Fitting a nanobody to a DUF4907 protein from Kordia

This site poses a problem of mixed chemistry. A binder must cover greasy side chains on the target's strands and a nearby helix, while also pairing with the polar backbone and side chains of the adjoining loops.

The target, a DUF4907 domain-containing protein from Kordia: MKILQKNTYKTLLLLLVLCTACVEQNYGITSEVIPLTKGFGYVIRIEEKVVIKQTFIPAVQGNVPFCTEQDAQRTADLVTKKMIESKGPSVTLEELKQLQIDFNCVHLL

The starting nanobody: QVQLVESGGGLVQAGGSLRLSCAASGFTFSPWIMAWYRQAPGKEREWVAAIFEVGNIKKYADSVKGRFTISRDNAKNTVYLQMNSLKPEDTAVYYCYVNNGHEYWGQGTQVTVSA

Predicted structure:
Amino acid sequence: MKILQKNTYKTLLLLLVLCTACVEQNYGITSEVIPLTKGFGYVIRIEEKVVIKQTFIPAVQGNVPFCTEQDAQRTADLVTKKMIESKGPSVTLEELKQLQIDFNCVHLL
Amino acid sequence: QVQLVESGGGLVQAGGSLRLSCAASGFTFSPWIMAWYRQAPGKEREWVAAIFEVGNIKKYADSVKGRFTISRDNAKNTVYLQMNSLKPEDTAVYYCYVNNGHEYWGQGTQVTVSA
């Protein structure tokens, strides 16, 4: 039972990975929150190369960085999802409102 | 000072082709994502295509797949949009886009497709 269960489990995991890799379209897209002098930003990498470095909240006027790591990460996750779904990399104000991004954190910085 | 300058727009009959160019300056062209957007009168700006330098990966909106091709020439700091089998609904101002810490947009180039 132990050997048979282990082999079956490994075979199922391998097949699952192979199926997802067969239609792979995200090309190893990752994100990382980075600290800035006055708040937070993020980078998005494809195959270890930075393709977006976001240092200001997109879609708003001014040079306002993200107030918290959580806001930066939520926005990075949205952009990553949009890139995987072929929806383009830009961020709208409505998307930021839906993420509940804090636009008024200058005093916390 | 990032500058994006689109060109190649014009008037074309349905079924025809146009090639748009976006000349970029004021930043290191690689490795940033470059994209095309368009805005028809009275509509929201919509994404059309994107190209990543890594692996020459290209992504398209469903409405243009199979008809449009995005490409880039890093030596010329230029991104292109080849538009084939044009339809009247492709009529719009086409904008070049880059994000290198800020989102930047070009001035746009008009594409008009007559029936």
């Amino acid at each position: 039972m132990k050997i048979l269960q282990k082999n079956t489990y490994k075979t199922l995991l391998l097949l699952l990975v192979l199926c997802t890799a067969c239609v792979e379209q995200n090309y190893g897209i990752t994100s990382e929150v980075i600290p800035l002098t006055k708040g937070f930003g993020y980078v998005i990498r494809i195959e270890e190369k930075v393709v977006i470095k976001q240092t200001f909240i997109p879609a708003v006027q001014g040079n306002v960085p993200f107030c918290t790591e959580q806001d930066a990460q939520r926005t990075a996750d949205l952009v990553t999802k949009k890139m995987i779904e072929s929806k383009g990399p830009s961020v709208t104000l409505e998307e930021l409102k839906q993420l509940q991004i804090d636009f008024n954190c200058v005093h916390l910085l | 000072q990032v500058q994006l300058v689109e060109s190649g727009g014009g008037l074309v009959q349905a079924g025809g082709s146009l090639r748009l160019s976006c000349a970029a300056s004021g930043f290191t062209f690689s490795p940033w994502i470059m994209a095309w957007y368009r805005q028809a009168p009275g509509k929201e700006r919509e994404w059309v295509a994107a190209i990543f330098e890594v692996g020459n990966i290209k992504k398209y909106a469903d409405s243009v797949k199979g008809r449009f091709t995005i490409s880039r020439d890093n030596a010329k700091n230029t991104v292109y949009l080849q538009m084939n089998s044009l339809k009247p609904e492709d009529t719009a101002v086409y904008y070049c886009y880059v994000n290198n810490g800020h989102e930047y947009w070009g001035q746009g180039t008009q594409v008009t497709v007559s029936a």

Numbering runs sequentially along each chain, not by an antibody scheme. All structures and outcomes here come from computation, with no laboratory measurement behind them. Each step makes replacements in the working design, the best nanobody so far, and is compared with it.

What happens with W32I/I33Y/N99L/H102V?

Prediction: The nanobody is far less likely to bind, by the model. Originally, its W32 and I33 in CDR1 cover target V51 and I52, while N99 and H102 in CDR3 hydrogen-bond to target Q54 and N63. Leucine and valine cannot make those side-chain bonds, but without a reliable pose the cause stays open.

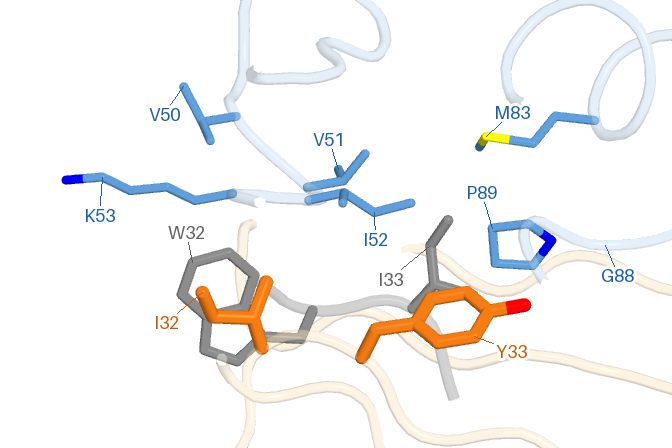
I33Y and W32I near target V51, I52 and K53, with old side chains gray, new ones orange and target residues blue. These views use one predicted model apiece and draw its polar contacts as dashes; the description keeps to bonds found in a majority of the models.

How does I57Y/N99W fare?

Prediction: It is predicted to bind much worse. Binder Y57 in CDR2 gains packing around target I46 and V51, and W99 trades the bond to target Q54 for contact with I52, V79 and P89. Binder G101 loses its backbone bond to target K53, so the added bulk may displace CDR3.

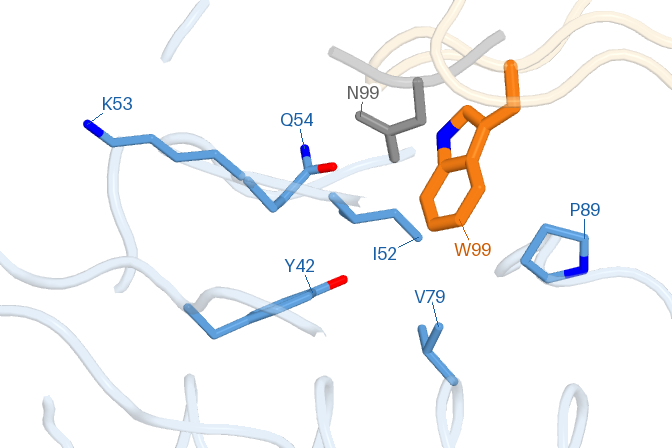
N99W with target I52, Q54, V79 and P89.

What about F52I/I57M/Y97T/G101R?

Prediction: The set is predicted to destabilize the complex severely. It removes the binder rings that rest on target I46 and M83 (F52) and on target P89 and S90 (Y97). Losing those broad surfaces could matter, though no dependable pose emerges to check.

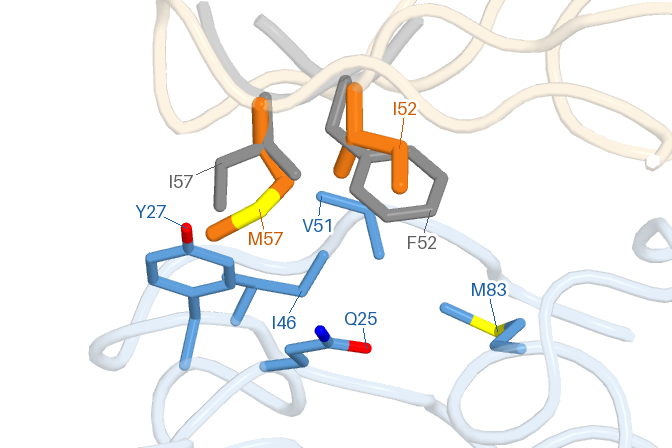
I57M and F52I, overlaid on the earlier pose, near target I46, V51 and M83.

Next in CDR3, what does H102W/E103L do?

Prediction: Modelled binding is far worse. Binder H102 had bonded to target N63, and E103 to the backbone of target V91. Leucine has no polar tip for the latter role, but the variant cannot be placed with confidence.

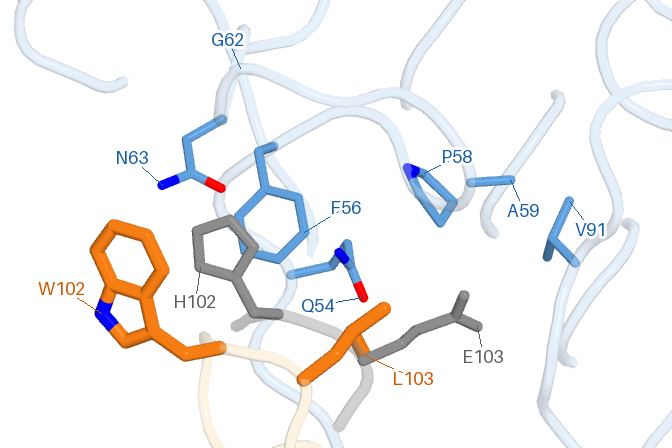
E103L and H102W near target F56, N63 and V91.

What follows from P31F/I33N/I57V/E103D?

Prediction: Binding becomes much less likely in the model. Binder P31 and I57 were marginal contacts. Asparagine puts a polar group where I33 met greasy target residues, and aspartate may be too short to reach target V91. Both are guesses, as the pose is uncertain.

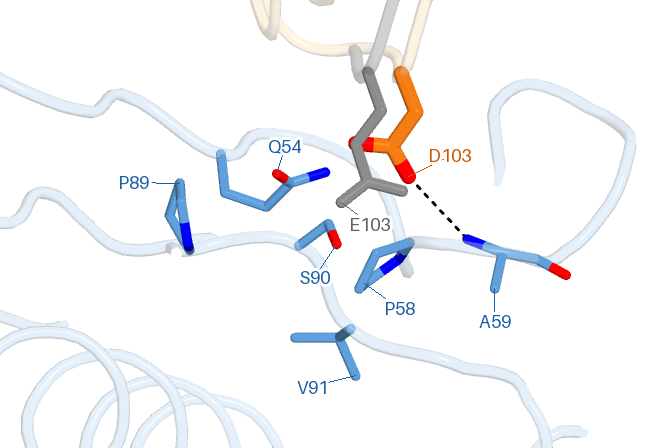
E103D near target P58, S90 and V91.

And W32N/E103Q?

Prediction: This pair is predicted to bind better and enters the working design. Binder N32 gives up most of tryptophan's packing on target V51 to K53, and Q103 keeps the bond to target V91's backbone. A neutral amide can both donate and accept hydrogen bonds, which may suit that spot. Still, contacts are lost overall, so they do not explain the gain.

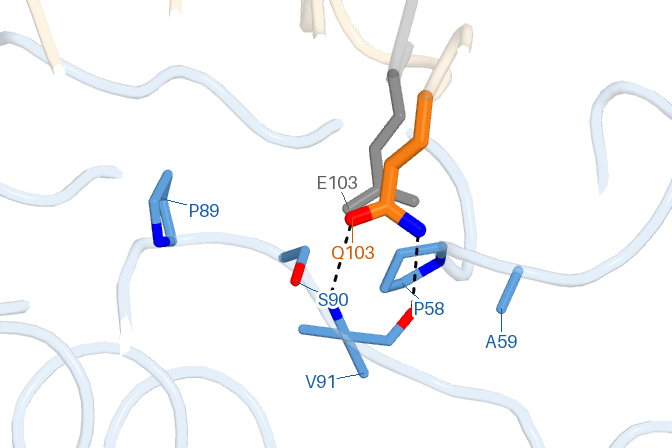
E103Q with target P58, S90 and V91.

What does I33A do alone?

Prediction: It is predicted to stabilize the complex, and is carried forward. Isoleucine packed on target I52 and P89, whereas alanine only brushes V51 and I52. Binder H102 loses its bond to target N63, but G101 gains backbone bonds with target T55 and F56. The smaller side chain probably lets CDR3 settle differently against that loop.

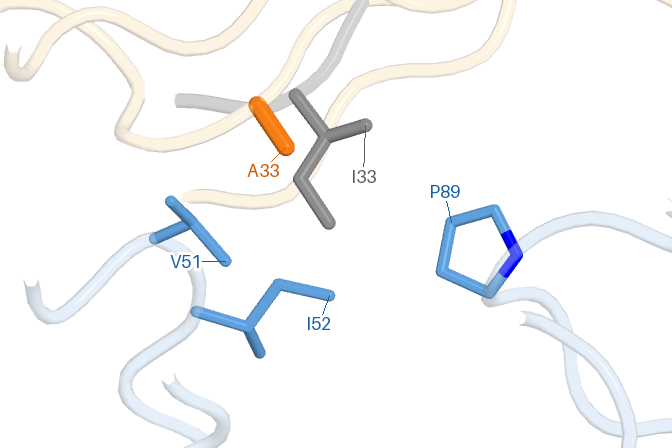
I33A beside target V51, I52 and P89.

Where does A33G/Y97N/N99D/H102R lead?

Prediction: The variant is expected to bind far worse. Binder R102 keeps histidine's contacts, but G33 and N97 lose steady contact, and D99 no longer bonds to target Q54. Binder G101's backbone bonds to target T55 and F56 also go. Both packing and polar pairing suffer, with no single replacement clearly responsible.

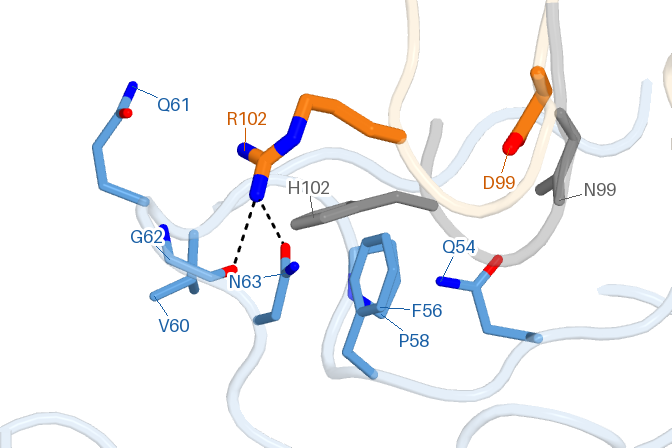
H102R and N99D near target Q54, F56 and G62.

How does the model treat N32D/K59S/Y97E/Q103R?

Prediction: It finds binding much less likely, and offers no trustworthy pose. Binder N32 and K59 were peripheral, while Y97 covered target P89 and S90, and Q103 bonded to target V91. Putting charges at those closer contacts may be costly, since burying a charge strips away its water.

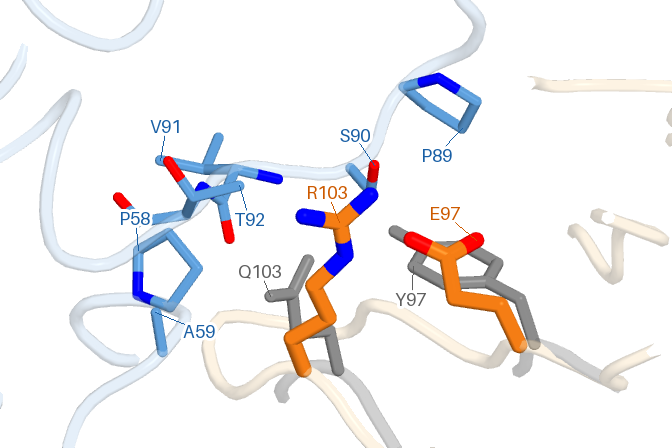
Q103R and Y97E, overlaid on the earlier pose, near target P89, S90 and V91.

What comes of N32Y/F52Y/G101N/Q103E?

Prediction: It is predicted to bind worse. Binder Y32 stays marginal, Y52 keeps target I46 and M83 but loses V51, and E103 still bonds to target V91. Binder N101 adds packing on target T55 and F56, while H102 loses a bond to target G62. These mixed shifts give no clear reason for the decline.

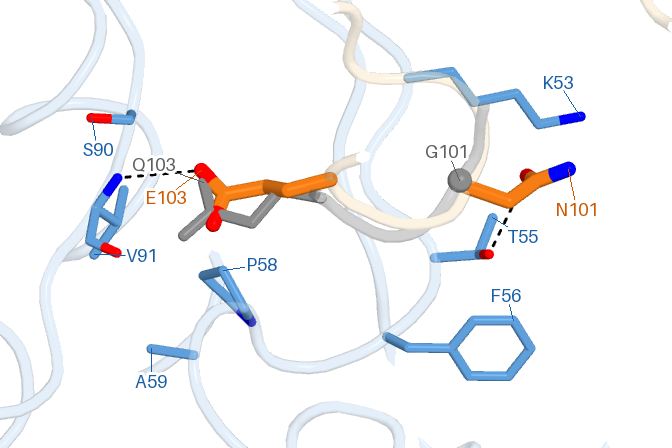
G101N and Q103E with target T55, F56 and V91.

What is the effect of A33G/Q103P?

Prediction: A large destabilization of the complex is predicted. Binder G33 only grazes target V51, and P103 touches target A59 instead of bonding to V91. Packing of binder Y37 on target S90 and of Y97 on target P89 is lost too. Proline's rigid, nonpolar ring may unsettle this patch, although glycine could contribute.

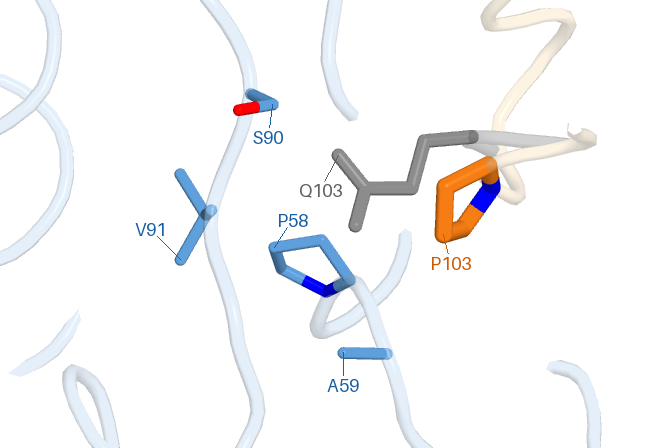
Q103P near target P58, A59 and V91.

How about F52Y/E53V/G101R/H102G?

Prediction: The nanobody is more likely to bind, by the model, and all four replacements join the working design. Binder Y52 adds target I52 to the ring's contacts, while position 53 still makes no steady contact. Binder R101 pairs its backbone with target K53, T55 and F56, bonds to T55 and packs on F56. G102 gives up histidine's hold on target F56, perhaps making room for arginine. Both F52Y and G101R appeared in earlier losing sets, so context seems to matter.

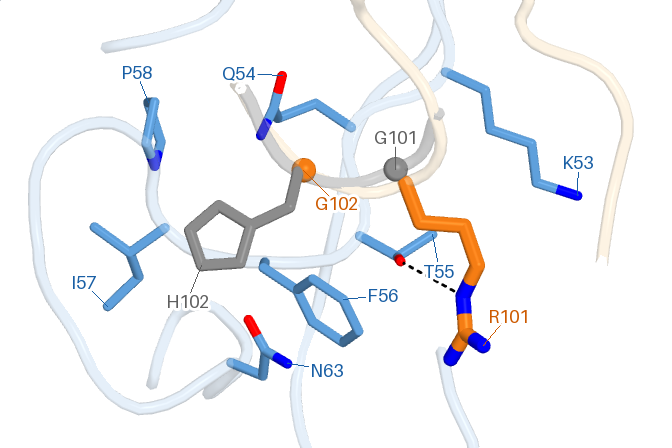
G101R and H102G with target K53, T55 and F56.

What changes with N32S/Y52L/Y97F/R101Q?

Prediction: Computed binding falls sharply. Binder F97 and Q101 largely preserve their predecessors' contacts. However, S32 and N99 stop packing on target I52, and L52 keeps only target V51, giving up I46, I52 and M83. The thinner hydrophobic cover is a likely cause.

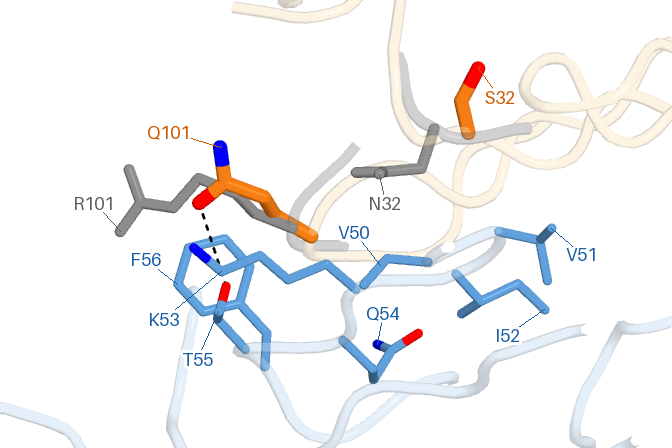
R101Q and N32S along target V51 to F56.

What does Y52L do by itself?

Prediction: It is predicted to bind far worse, with no reliable pose. This isolates binder position 52, where tyrosine spanned target I46, V51, I52 and M83. Leucine is also hydrophobic, so the ring's reach and flat shape appear to be what counts.

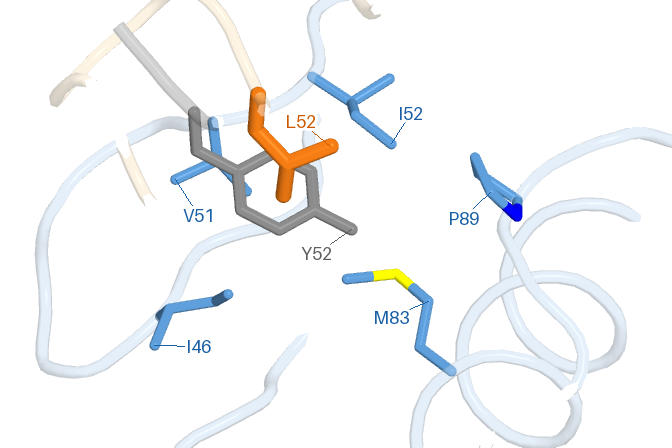
Y52L near target I46, V51, I52 and M83.

How does Y52I/R101N/G102Y/Y104F turn out?

Prediction: By the model, it is far less likely to bind. Binder I52 reaches only target V51, and F104 loses tyrosine's faint contacts. Binder N101 still bonds to the target loop but not to K53, and Y102 gains target F56 and N63. Those gains apparently cannot offset the losses, including the ring at 52.

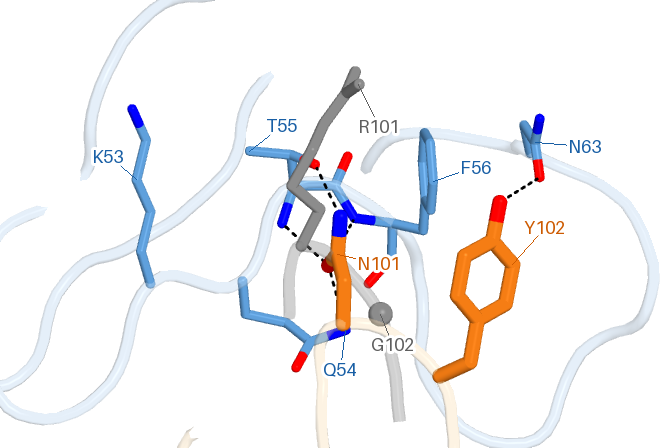
R101N and G102Y with target Q54, T55, F56 and N63.

And Y52L/V54F in CDR2?

Prediction: The pair is predicted to destabilize the complex greatly. Binder L52 again holds only target V51, and F54 loses valine's packing on target K49 without finding another partner. A ring two positions along does not appear to stand in for tyrosine.

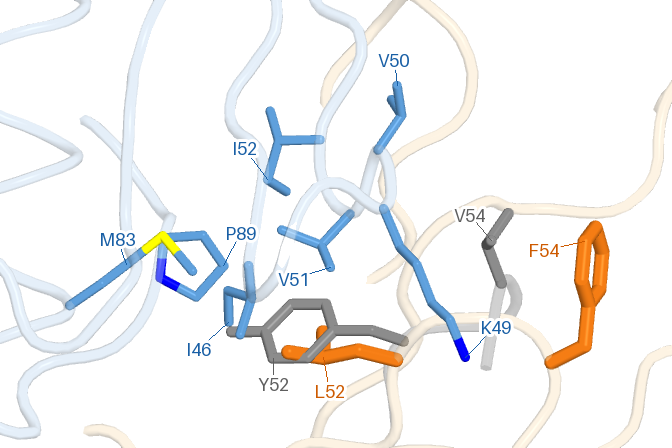
Y52L and V54F near target I46, K49, V51 and M83.

What results from Y52D/G55V/K59Y/N99S?

Prediction: Much worse binding is expected, and the pose is unresolved. Binder G55 and K59 were light contacts. Aspartate brings a charge to the greasy patch that Y52 covered, and serine may be too short for N99's bonds to target K53 and Q54.

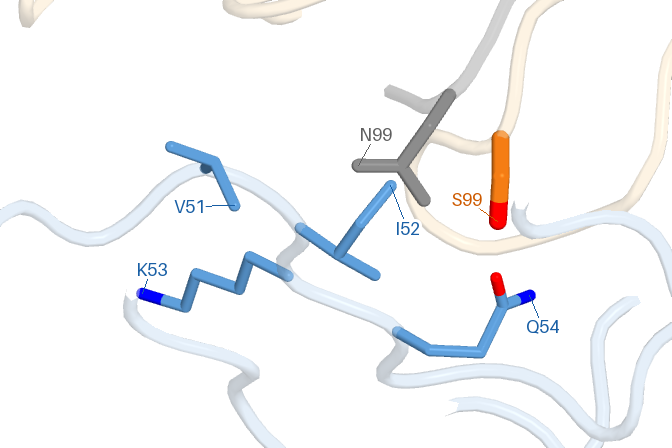
N99S, overlaid on the earlier pose, near target I52, K53 and Q54.

The best design overall is the one from step 12, carrying W32N/I33A/F52Y/E53V/G101R/H102G/E103Q. It is predicted to bind far better than the start, with a confidently modelled interface.

Its sequence: QVQLVESGGGLVQAGGSLRLSCAASGFTFSPNAMAWYRQAPGKEREWVAAIYVVGNIKKYADSVKGRFTISRDNAKNTVYLQMNSLKPEDTAVYYCYVNNRGQYWGQGTQVTVSA

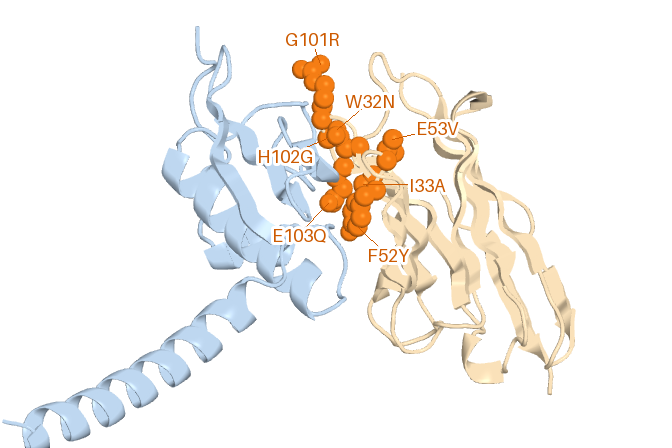
The final complex, with the target pale blue, the binder pale orange and side chains that differ from the start as orange spheres.

What does this target want from a binder?

The predictions favor an aromatic ring at binder position 52 over target I46, V51, I52 and M83, and alanine rather than isoleucine at 33. These have the most direct support, from single replacements.

In CDR3, they favor N99 bonding to target K53 and Q54, R101 lying along the target's K53 to F56 backbone with a small neighbor at 102, and Q103 reaching target V91's backbone. Binder Y97 covers target P89 and S90, helped by framework Y37, W47 and W105 along the same loop, though those framework residues were never varied.

The predictions argue against aliphatic or acidic residues at 52. More tentatively, because these came in groups, they disfavor glycine at 33, loss of the ring at 97, replacing N99, and nonpolar residues at 103.